The target was a DUF433 domain-containing protein from Cyanobacteriota.

Its sequence: MTITATEYKYVQLDDRNIPIIEGTSMKIVELLTSVKAYGWTPEELLQSYPHLTLSKIYSALAYYLDNQQEIDADIERREKYVKHLEQEAGESPFAARMRDQGLLK

The starting design, a helical minibinder of 83 residues: RREAARRLLEEEYPRLREFRIAFPEFVPDVIEIRDALEVGDLGEALEAAEEILEAFRGSDAPPPAVRKVRDVIRREYREERRQ

Predicted structure:
């Protein structure tokens, strides 16, 4: 247990200093990815994440906006890591089978 | 059929970009979706998407991006098989 409070009532930092929503294991980055993927409003987010409340969602969004540069940098680091994983994975097992069967060039 | 997979790659697959950032451990499964769509195999793409959702079975909120992409793939797959 190492939960650190922030100035935002419903935003805490976990033992790796990752911002999470109070009372959940949900990272703020998970919420932001849904917003970026679908442009969801807070009320639409609540429909997809019924374990949250509007107060928690708005607090998380306020935290993001006040820490936007840092959080966007973390998202960028995650994106680079994903690209690295995709490069290292190379051809998927499915693609390899299709090439062996002559269904890929 | 080949055009359906191309539309999915252009319009739906990018919706998984943010899911990969949130859950990097599923990158191999997302890659399989991409590779299946690149060769036009909607059945394999659907199976890969459903395997991701199965990993979240029991979750209060399974990943909405993956569910939405799976639904569109399934619709196109079912239409293709009606031939």
């Amino acid at each position: 247990m190492t939960i650190t409070a922030t100035e935002y009532k419903y935003v805490q930092l976990d033992d790796r200093n990752i911002p999470i929503i109070e009372g959940t294991s949900m990272k703020i980055v998970e919420l932001l990815t849904s917003v970026k993927a679908y442009g969801w409003t807070p009320e639409e987010l609540l429909q997809s994440y019924p374990h949250l409340t509007l107060s928690k969602i708005y607090s998380a969004l306020a935290y993001y906006l006040d820490n936007q540069q840092e959080i966007d940098a973390d998202i960028e680091r995650r994106e680079k890591y994903v690209k690295h994983l995709e490069q290292e994975a190379g051809e998927s097992p499915f693609a390899a089978r299709m090439r062996d069967q002559g269904l890929l060039k | 059929r080949r055009e359906a997979a191309r539309r999915l790659l252009e319009e739906e697959y990018p919706r998984l970009r943010e899911f990969r950032i949130a859950f990097p451990e599923f990158v191999p499964d997302v890659i399989e979706i991409r590779d299946a769509l690149e060769v036009g195999d909607l059945g394999e793409a659907l199976e890969a998407a459903e395997e991701i959702l199965e990993a979240f079975r029991g979750s209060d909120a399974p990943p909405p991006a993956v569910r939405k992409v799976r639904d569109v793939i399934r619709r196109e797959y079912r239409e293709e098989r009606r031939q």

The site on the target was largely helical and had three parts. One ran from E30 through K36, A37 and Y38 to W40, together with S48 to H51. Another was a helix face from I75 to E86, where hydrophobic V82 and L85 lay among charged residues. The third centred on S92 and F94, near the C-terminus. The starting binder met the first two with helix 1, reached from the second to the third with helix 2, and set the beginning of helix 4 against target Y38, W40 and Y49.

All structures and effects on binding described here were a computational model's estimates, plausible but never measured. Each design was made from the best one so far, the incumbent, and compared with it.

The first design combined E18Y in helix 1 with F23K in the following loop, and by the model's account it likely had no effect on binding. The tyrosine lay against target T33, K36 and A37, as the glutamate had. The lysine replaced the phenylalanine's packing on target E30 with a salt bridge to the same residue. An added charge pair need not pay, since both partners must give up some water to form it. The starting design remained the incumbent.

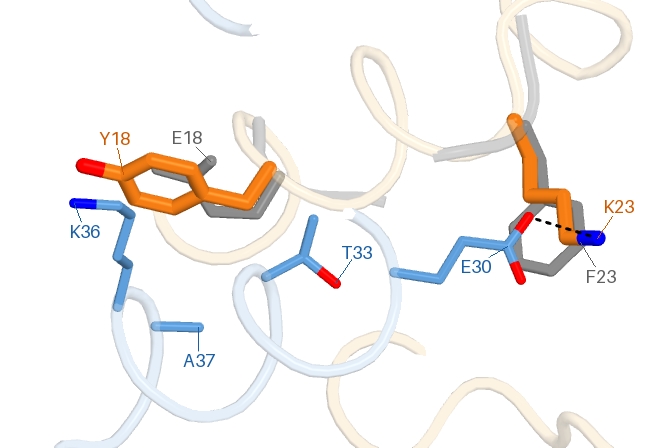
E18Y and F23K beside target E30, T33, K36 and A37, with old side chains in gray, new ones in orange and target residues in blue. The close-ups each come from a single predicted structure, whose polar contacts are dashed; the description keeps to bonds found in a majority of the models.

With A5S and E18L, both in helix 1, predicted engagement of the target intensified greatly. Position 5 had no stable target contact before or after. The leucine kept the glutamate's contacts with target K36 and A37 but left T33, while binder R15 gained packing on target A37. Leucine plausibly suited the alanine methyl and the lysine's hydrocarbon stem better than a carboxylate did, although its share could not be separated from that of A5S. Both mutations were carried forward.

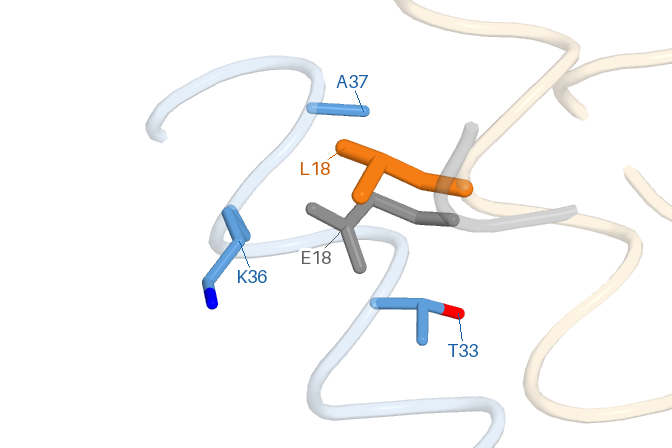
E18L with target T33, K36 and A37.

The helix 1 pair R17V and L18V was predicted to be unfavorable for binding. Binder R17 had formed a salt bridge with target E86, whereas valine there made no lasting contact. The pose shifted, position 18 moved from target K36 and A37 to T33, S34 and Y38, and binder R15 lost its hold on target A37 and Y38. Either mutation could have been responsible, as valine is short, branches near the backbone and is a modest helix former. The pair was dropped.

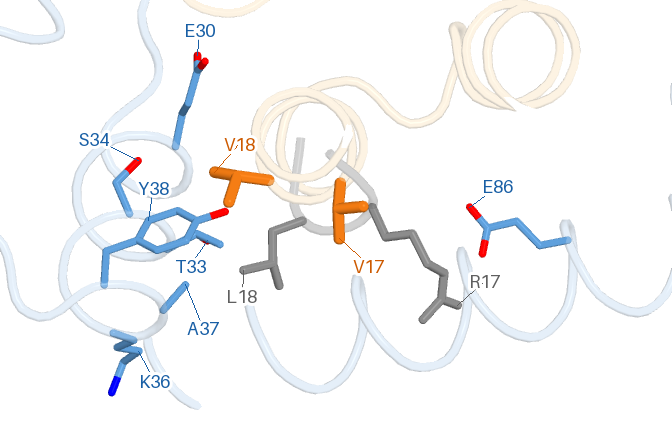
L18V and R17V with target T33, S34, K36, A37, Y38 and E86.

When K68R was applied to helix 4, computed binding stayed flat. The lysine had rested on target Y38 and W40, and the arginine touched only Y38. The charge was conserved and the tryptophan contact seemed dispensable here. The incumbent kept its lysine.

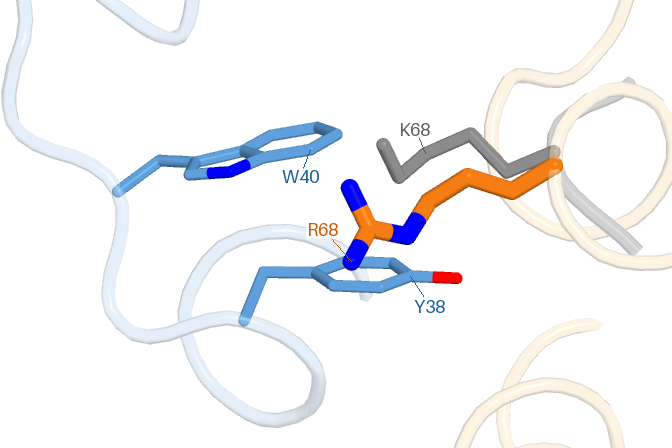
K68R with target Y38 and W40.

According to the model, the neighbouring mutation R67S likely left binding as it was. The arginine had only grazed target S48, so little was lost when serine made no persistent contact. Binder R20 gained a salt bridge to target E79 and packing on E86, without net benefit, and the incumbent stood.

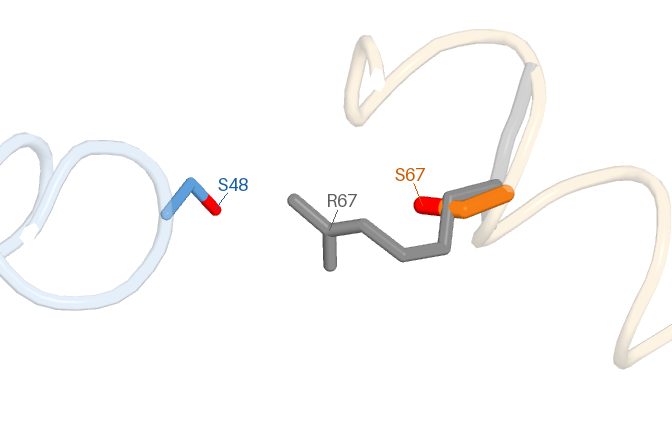
R67S near target S48.

Modelled engagement by the L18A variant waned sharply. The alanine sat against target E30 and T33 instead of K36 and A37. Binder R15 lost both its packing on target A37 and its hydrogen bond to that residue's backbone, and new polar contacts elsewhere did not compensate. This single mutation showed that the leucine mattered in its own right, probably because its bulk helped seat helix 1 where R15 could reach its partner. Leucine was retained.

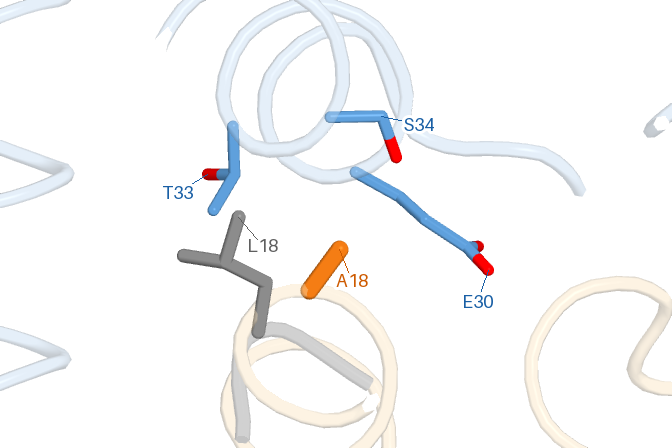
L18A with target E30, T33 and S34, the old binder laid onto the new pose.

A22Y, at the end of helix 1, was unfavorable for predicted binding. The alanine had fitted against target E30, whereas the tyrosine reached to target V29 and R78. Binder I21 lost its packing on target T33 and its backbone hydrogen bond to R78, and binder L18 came off target A37. The ring apparently found room only by disturbing its neighbours, and it was not kept.

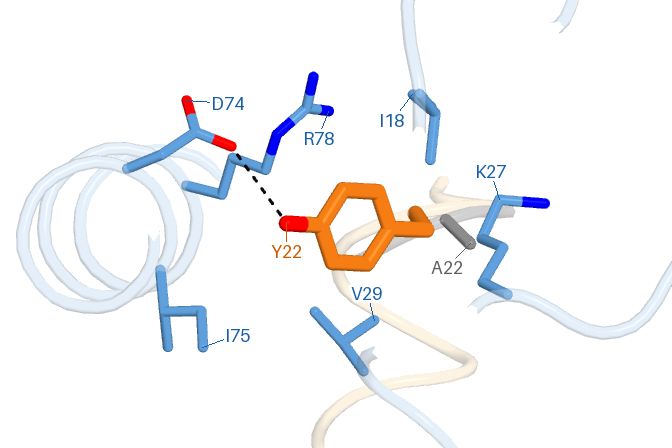
A22Y with target K27, V29, I75 and R78, the old binder laid onto the new pose.

Once R1S was applied at the binder's N-terminus, predicted binding went up. Neither residue made a consistent contact with the target, so the contacts did not explain the gain. The mutation joined A5S and E18L in the incumbent.

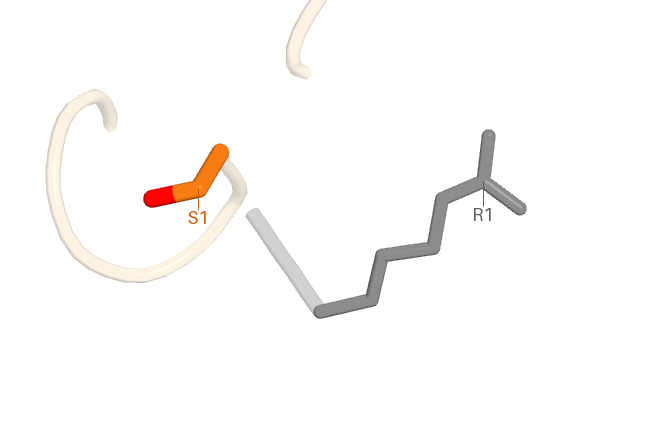
R1S, with the old binder laid onto the new pose and no target residue near enough to draw.

The next design put R15F and R17H into helix 1, which in the model's view likely diminished binding severely. The phenylalanine still touched target Y38 but left A37, and its side chain could not donate the arginine's hydrogen bond to the backbone there. The histidine gave up the salt bridge to target E86 and merely brushed E79. Both polar links vanished together, so neither could be blamed alone. The incumbent was unchanged.

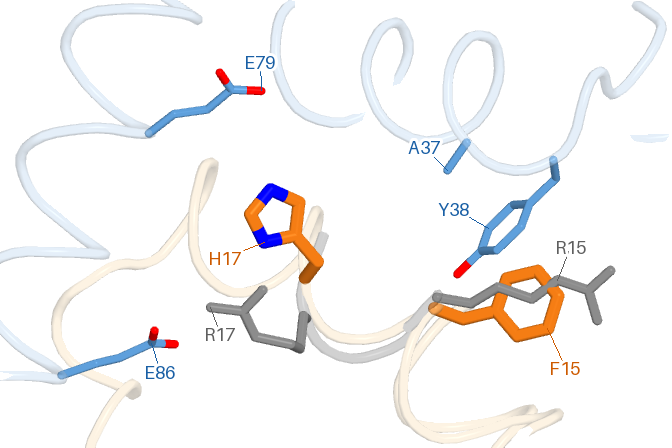
R15F and R17H with target A37, Y38, E79 and E86.

For the E32K variant in helix 2, computed engagement persisted about unchanged. The glutamate had hydrogen bonded to target S92 and leaned on F94, while the lysine held no regular contact. That even a charge reversal was tolerated suggested that these contacts contributed little, perhaps because binder D35 also bonded to target S92. The mutation was not adopted.

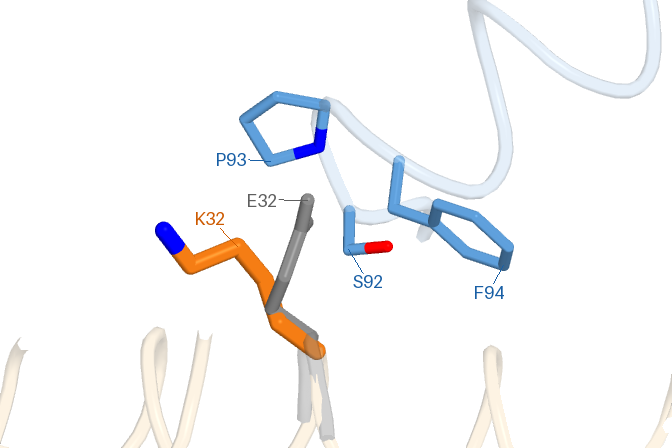
E32K with target S92, P93 and F94.

V39S, further along helix 2, was neutral for predicted binding. The valine had touched target F94 and L104, and the smaller, polar serine kept only F94. The contact with the target's terminal leucine therefore looked peripheral, and the incumbent stayed.

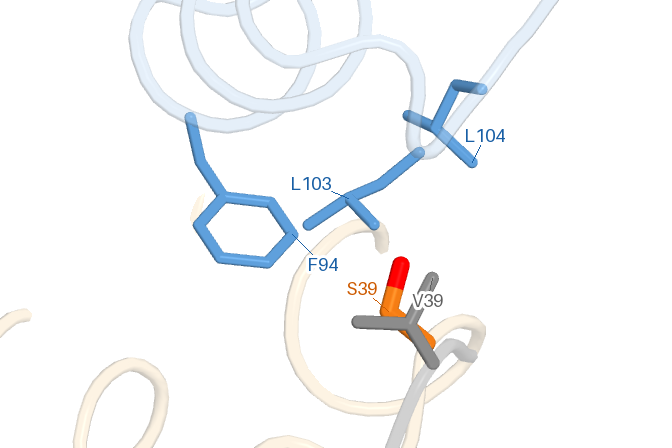
V39S with target F94, L103 and L104.

When R15W in helix 1 and E44V in helix 3 were applied together, modelled binding went down steeply. Position 44 lay against target F94 either way. The tryptophan, however, abandoned target A37 and Y38 for W40 and S48. Binder R17 lost its salt bridge to target E86, and binder L18 lost target K36. This rearrangement made R15W the likelier cause, though it was not tested alone. Both mutations were discarded.

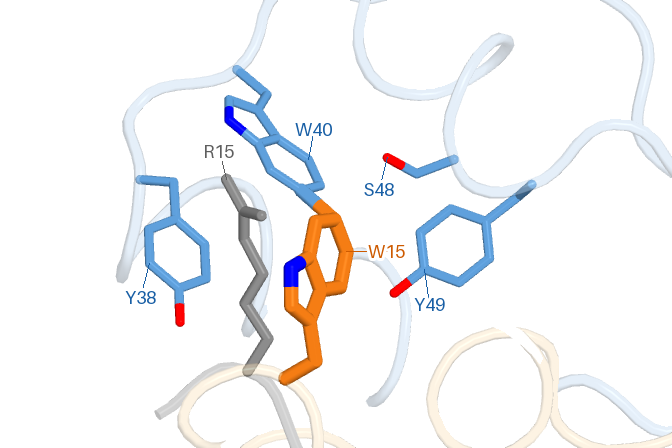
R15W with target Y38, W40, S48 and Y49, the old binder laid onto the new pose.

From what the model said, L18A combined with A36G in helix 2 likely weakened binding greatly. Position 18 again left target K36 and A37 for T33, and binder R15 again lost target A37. The glycine hardly reached target F94, on which the alanine had rested, and may also have loosened its helix. Since L18A alone had caused a large predicted loss earlier, the cost of A36G remained unknown. Neither was kept.

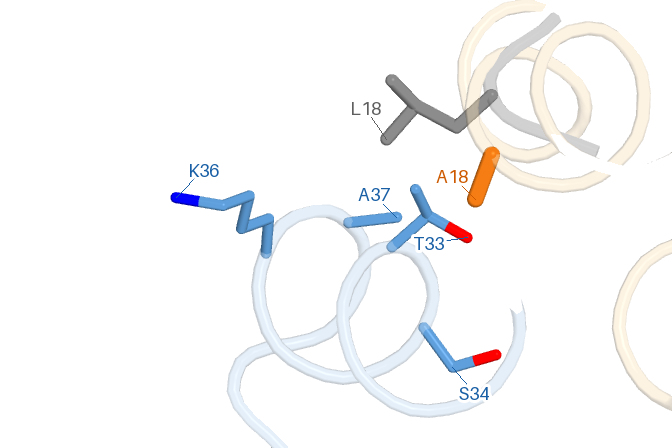
L18A with target T33, S34, K36 and A37.

Predicted engagement by the R20L variant, altered in helix 1, intensified. The arginine had lain on target V82 and formed a salt bridge with E86, and the leucine kept only the V82 contact. Binder I21 gained target I75 and binder I31 gained target S92, although binder V27 left target V82. A compact hydrophobic side chain was presumably the better partner for a valine, and the salt bridge may have been redundant because binder R17 also paired with target E86. R20L entered the incumbent.

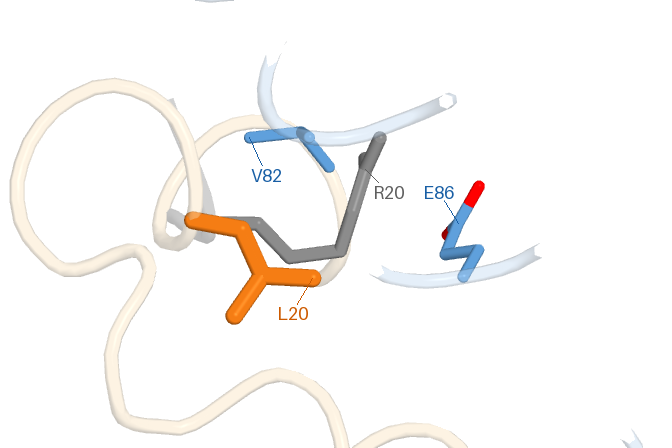
R20L with target V82 and E86.

P64F, at the start of helix 4, was computed to be unfavorable for binding. The phenylalanine retained the proline's contacts with target W40, S48 and Y49, and added packing on Y38 and a backbone hydrogen bond to Y49. Binder K68, however, lost target Y38 and W40. The ring may have displaced the lysine, or the helix may have missed the rigidity of proline in its first turn. Despite the richer contacts at the mutated position, the design was set aside.

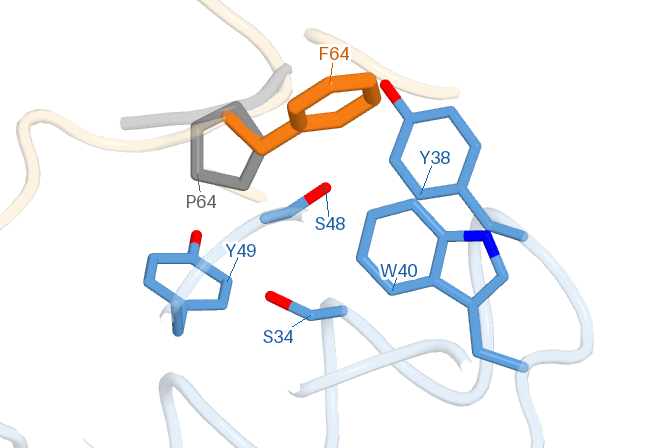
P64F with target Y38, W40, S48 and Y49.

With P24W applied to the loop after helix 1, expected binding stayed level. The proline had touched target Y81, and the tryptophan spread over R78, Y81 and L85. There was evidently room for a large ring, but covering more surface brought no clear reward, and proline remained.

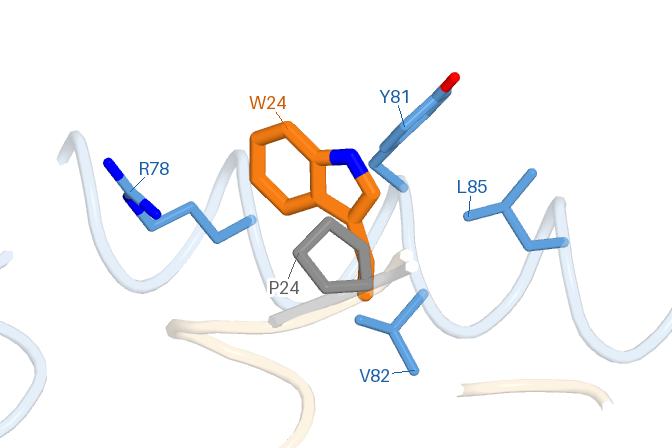
P24W with target R78, Y81, V82 and L85.

The model indicated that R15L in helix 1 with V27R in helix 2 likely diminished binding drastically. It could not place this binder reliably, so no new contacts could be read. In the incumbent, R15 had held target A37 and Y38, and V27 had sat against target L85 and E86. Losing the arginine's hydrogen bond and forcing a long, charged side chain against a leucine were both possible causes. The design was rejected.

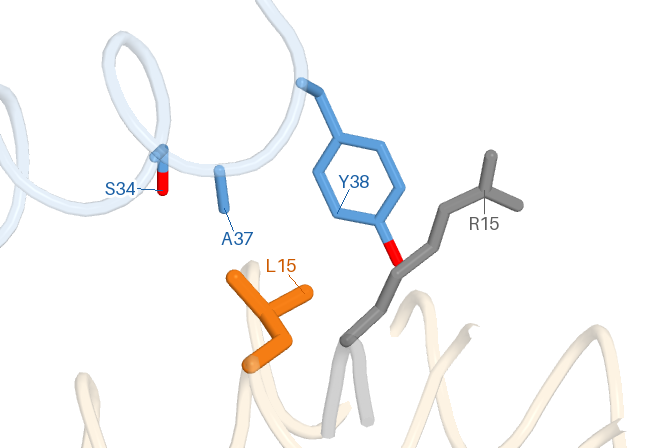
R15L with target S34, A37 and Y38.

R15L paired with I21M, both in helix 1, was strongly unfavorable for predicted binding. The leucine still lay on target A37 and Y38 but lacked the hydrogen bond to the A37 backbone. The methionine kept the isoleucine's contacts with target I75 and R78 while exchanging T33 for E79, and binder L18 slipped from target K36 toward T33. This suggested that packing alone could not replace the arginine, although I21M may have shared in the loss. The incumbent held.

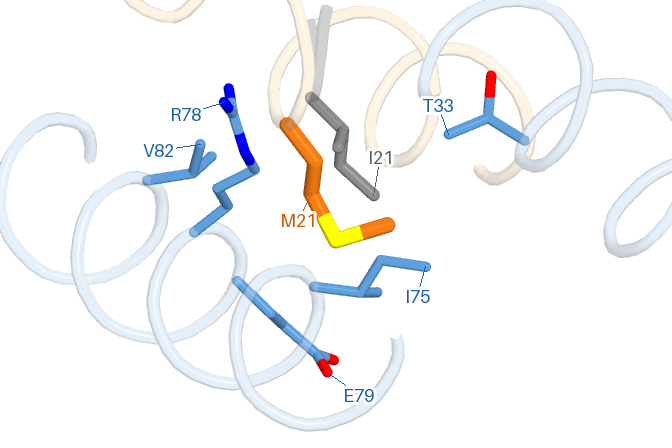
I21M with target T33, I75, R78, E79 and V82.

The best design overall carried R1S, A5S, E18L and R20L. It was predicted to bind far better than the starting design, and its interface was modelled with confidence.

Its sequence: SREASRRLLEEEYPRLRLFLIAFPEFVPDVIEIRDALEVGDLGEALEAAEEILEAFRGSDAPPPAVRKVRDVIRREYREERRQ

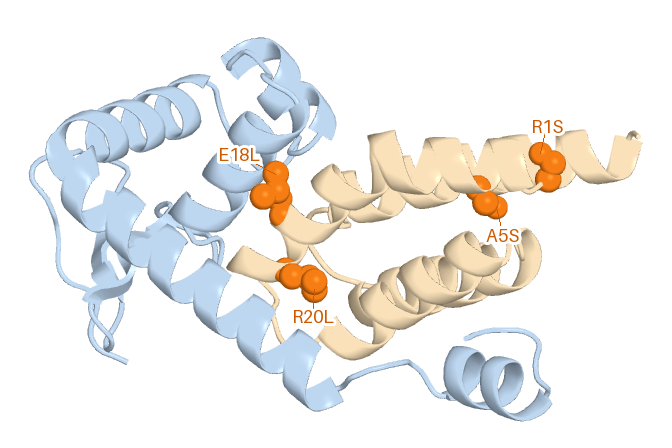
The whole final complex, with the target in pale blue, the binder in pale orange and side chains that differ from the start as orange spheres.

Taken together, the predictions favored a binder that held this target through helix 1, with leucine at position 18 against target K36 and A37 and leucine at position 20 against target V82. They also favored arginine at position 15, bonded to the backbone of target A37, and arginine at position 17, paired with target E86. Every design that replaced either arginine fared worse, though each also carried a second mutation. Position 22 did better with a small alanine than with tyrosine, and position 64 better with proline than with phenylalanine. The best design also kept I21 against target I75 and R78, a residue never varied alone, and D35 bonded to target S92, a residue never varied at all.

Binder positions 24, 32, 39, 67 and 68 tolerated the substitutions tried, and serine was preferred at position 1 for no visible reason. The predictions argued against shrinking position 18, trading the hydrogen bond at position 15 for a hydrophobic side chain, and putting large rings at positions 22 or 64, where new contacts came at the expense of their neighbours' existing ones.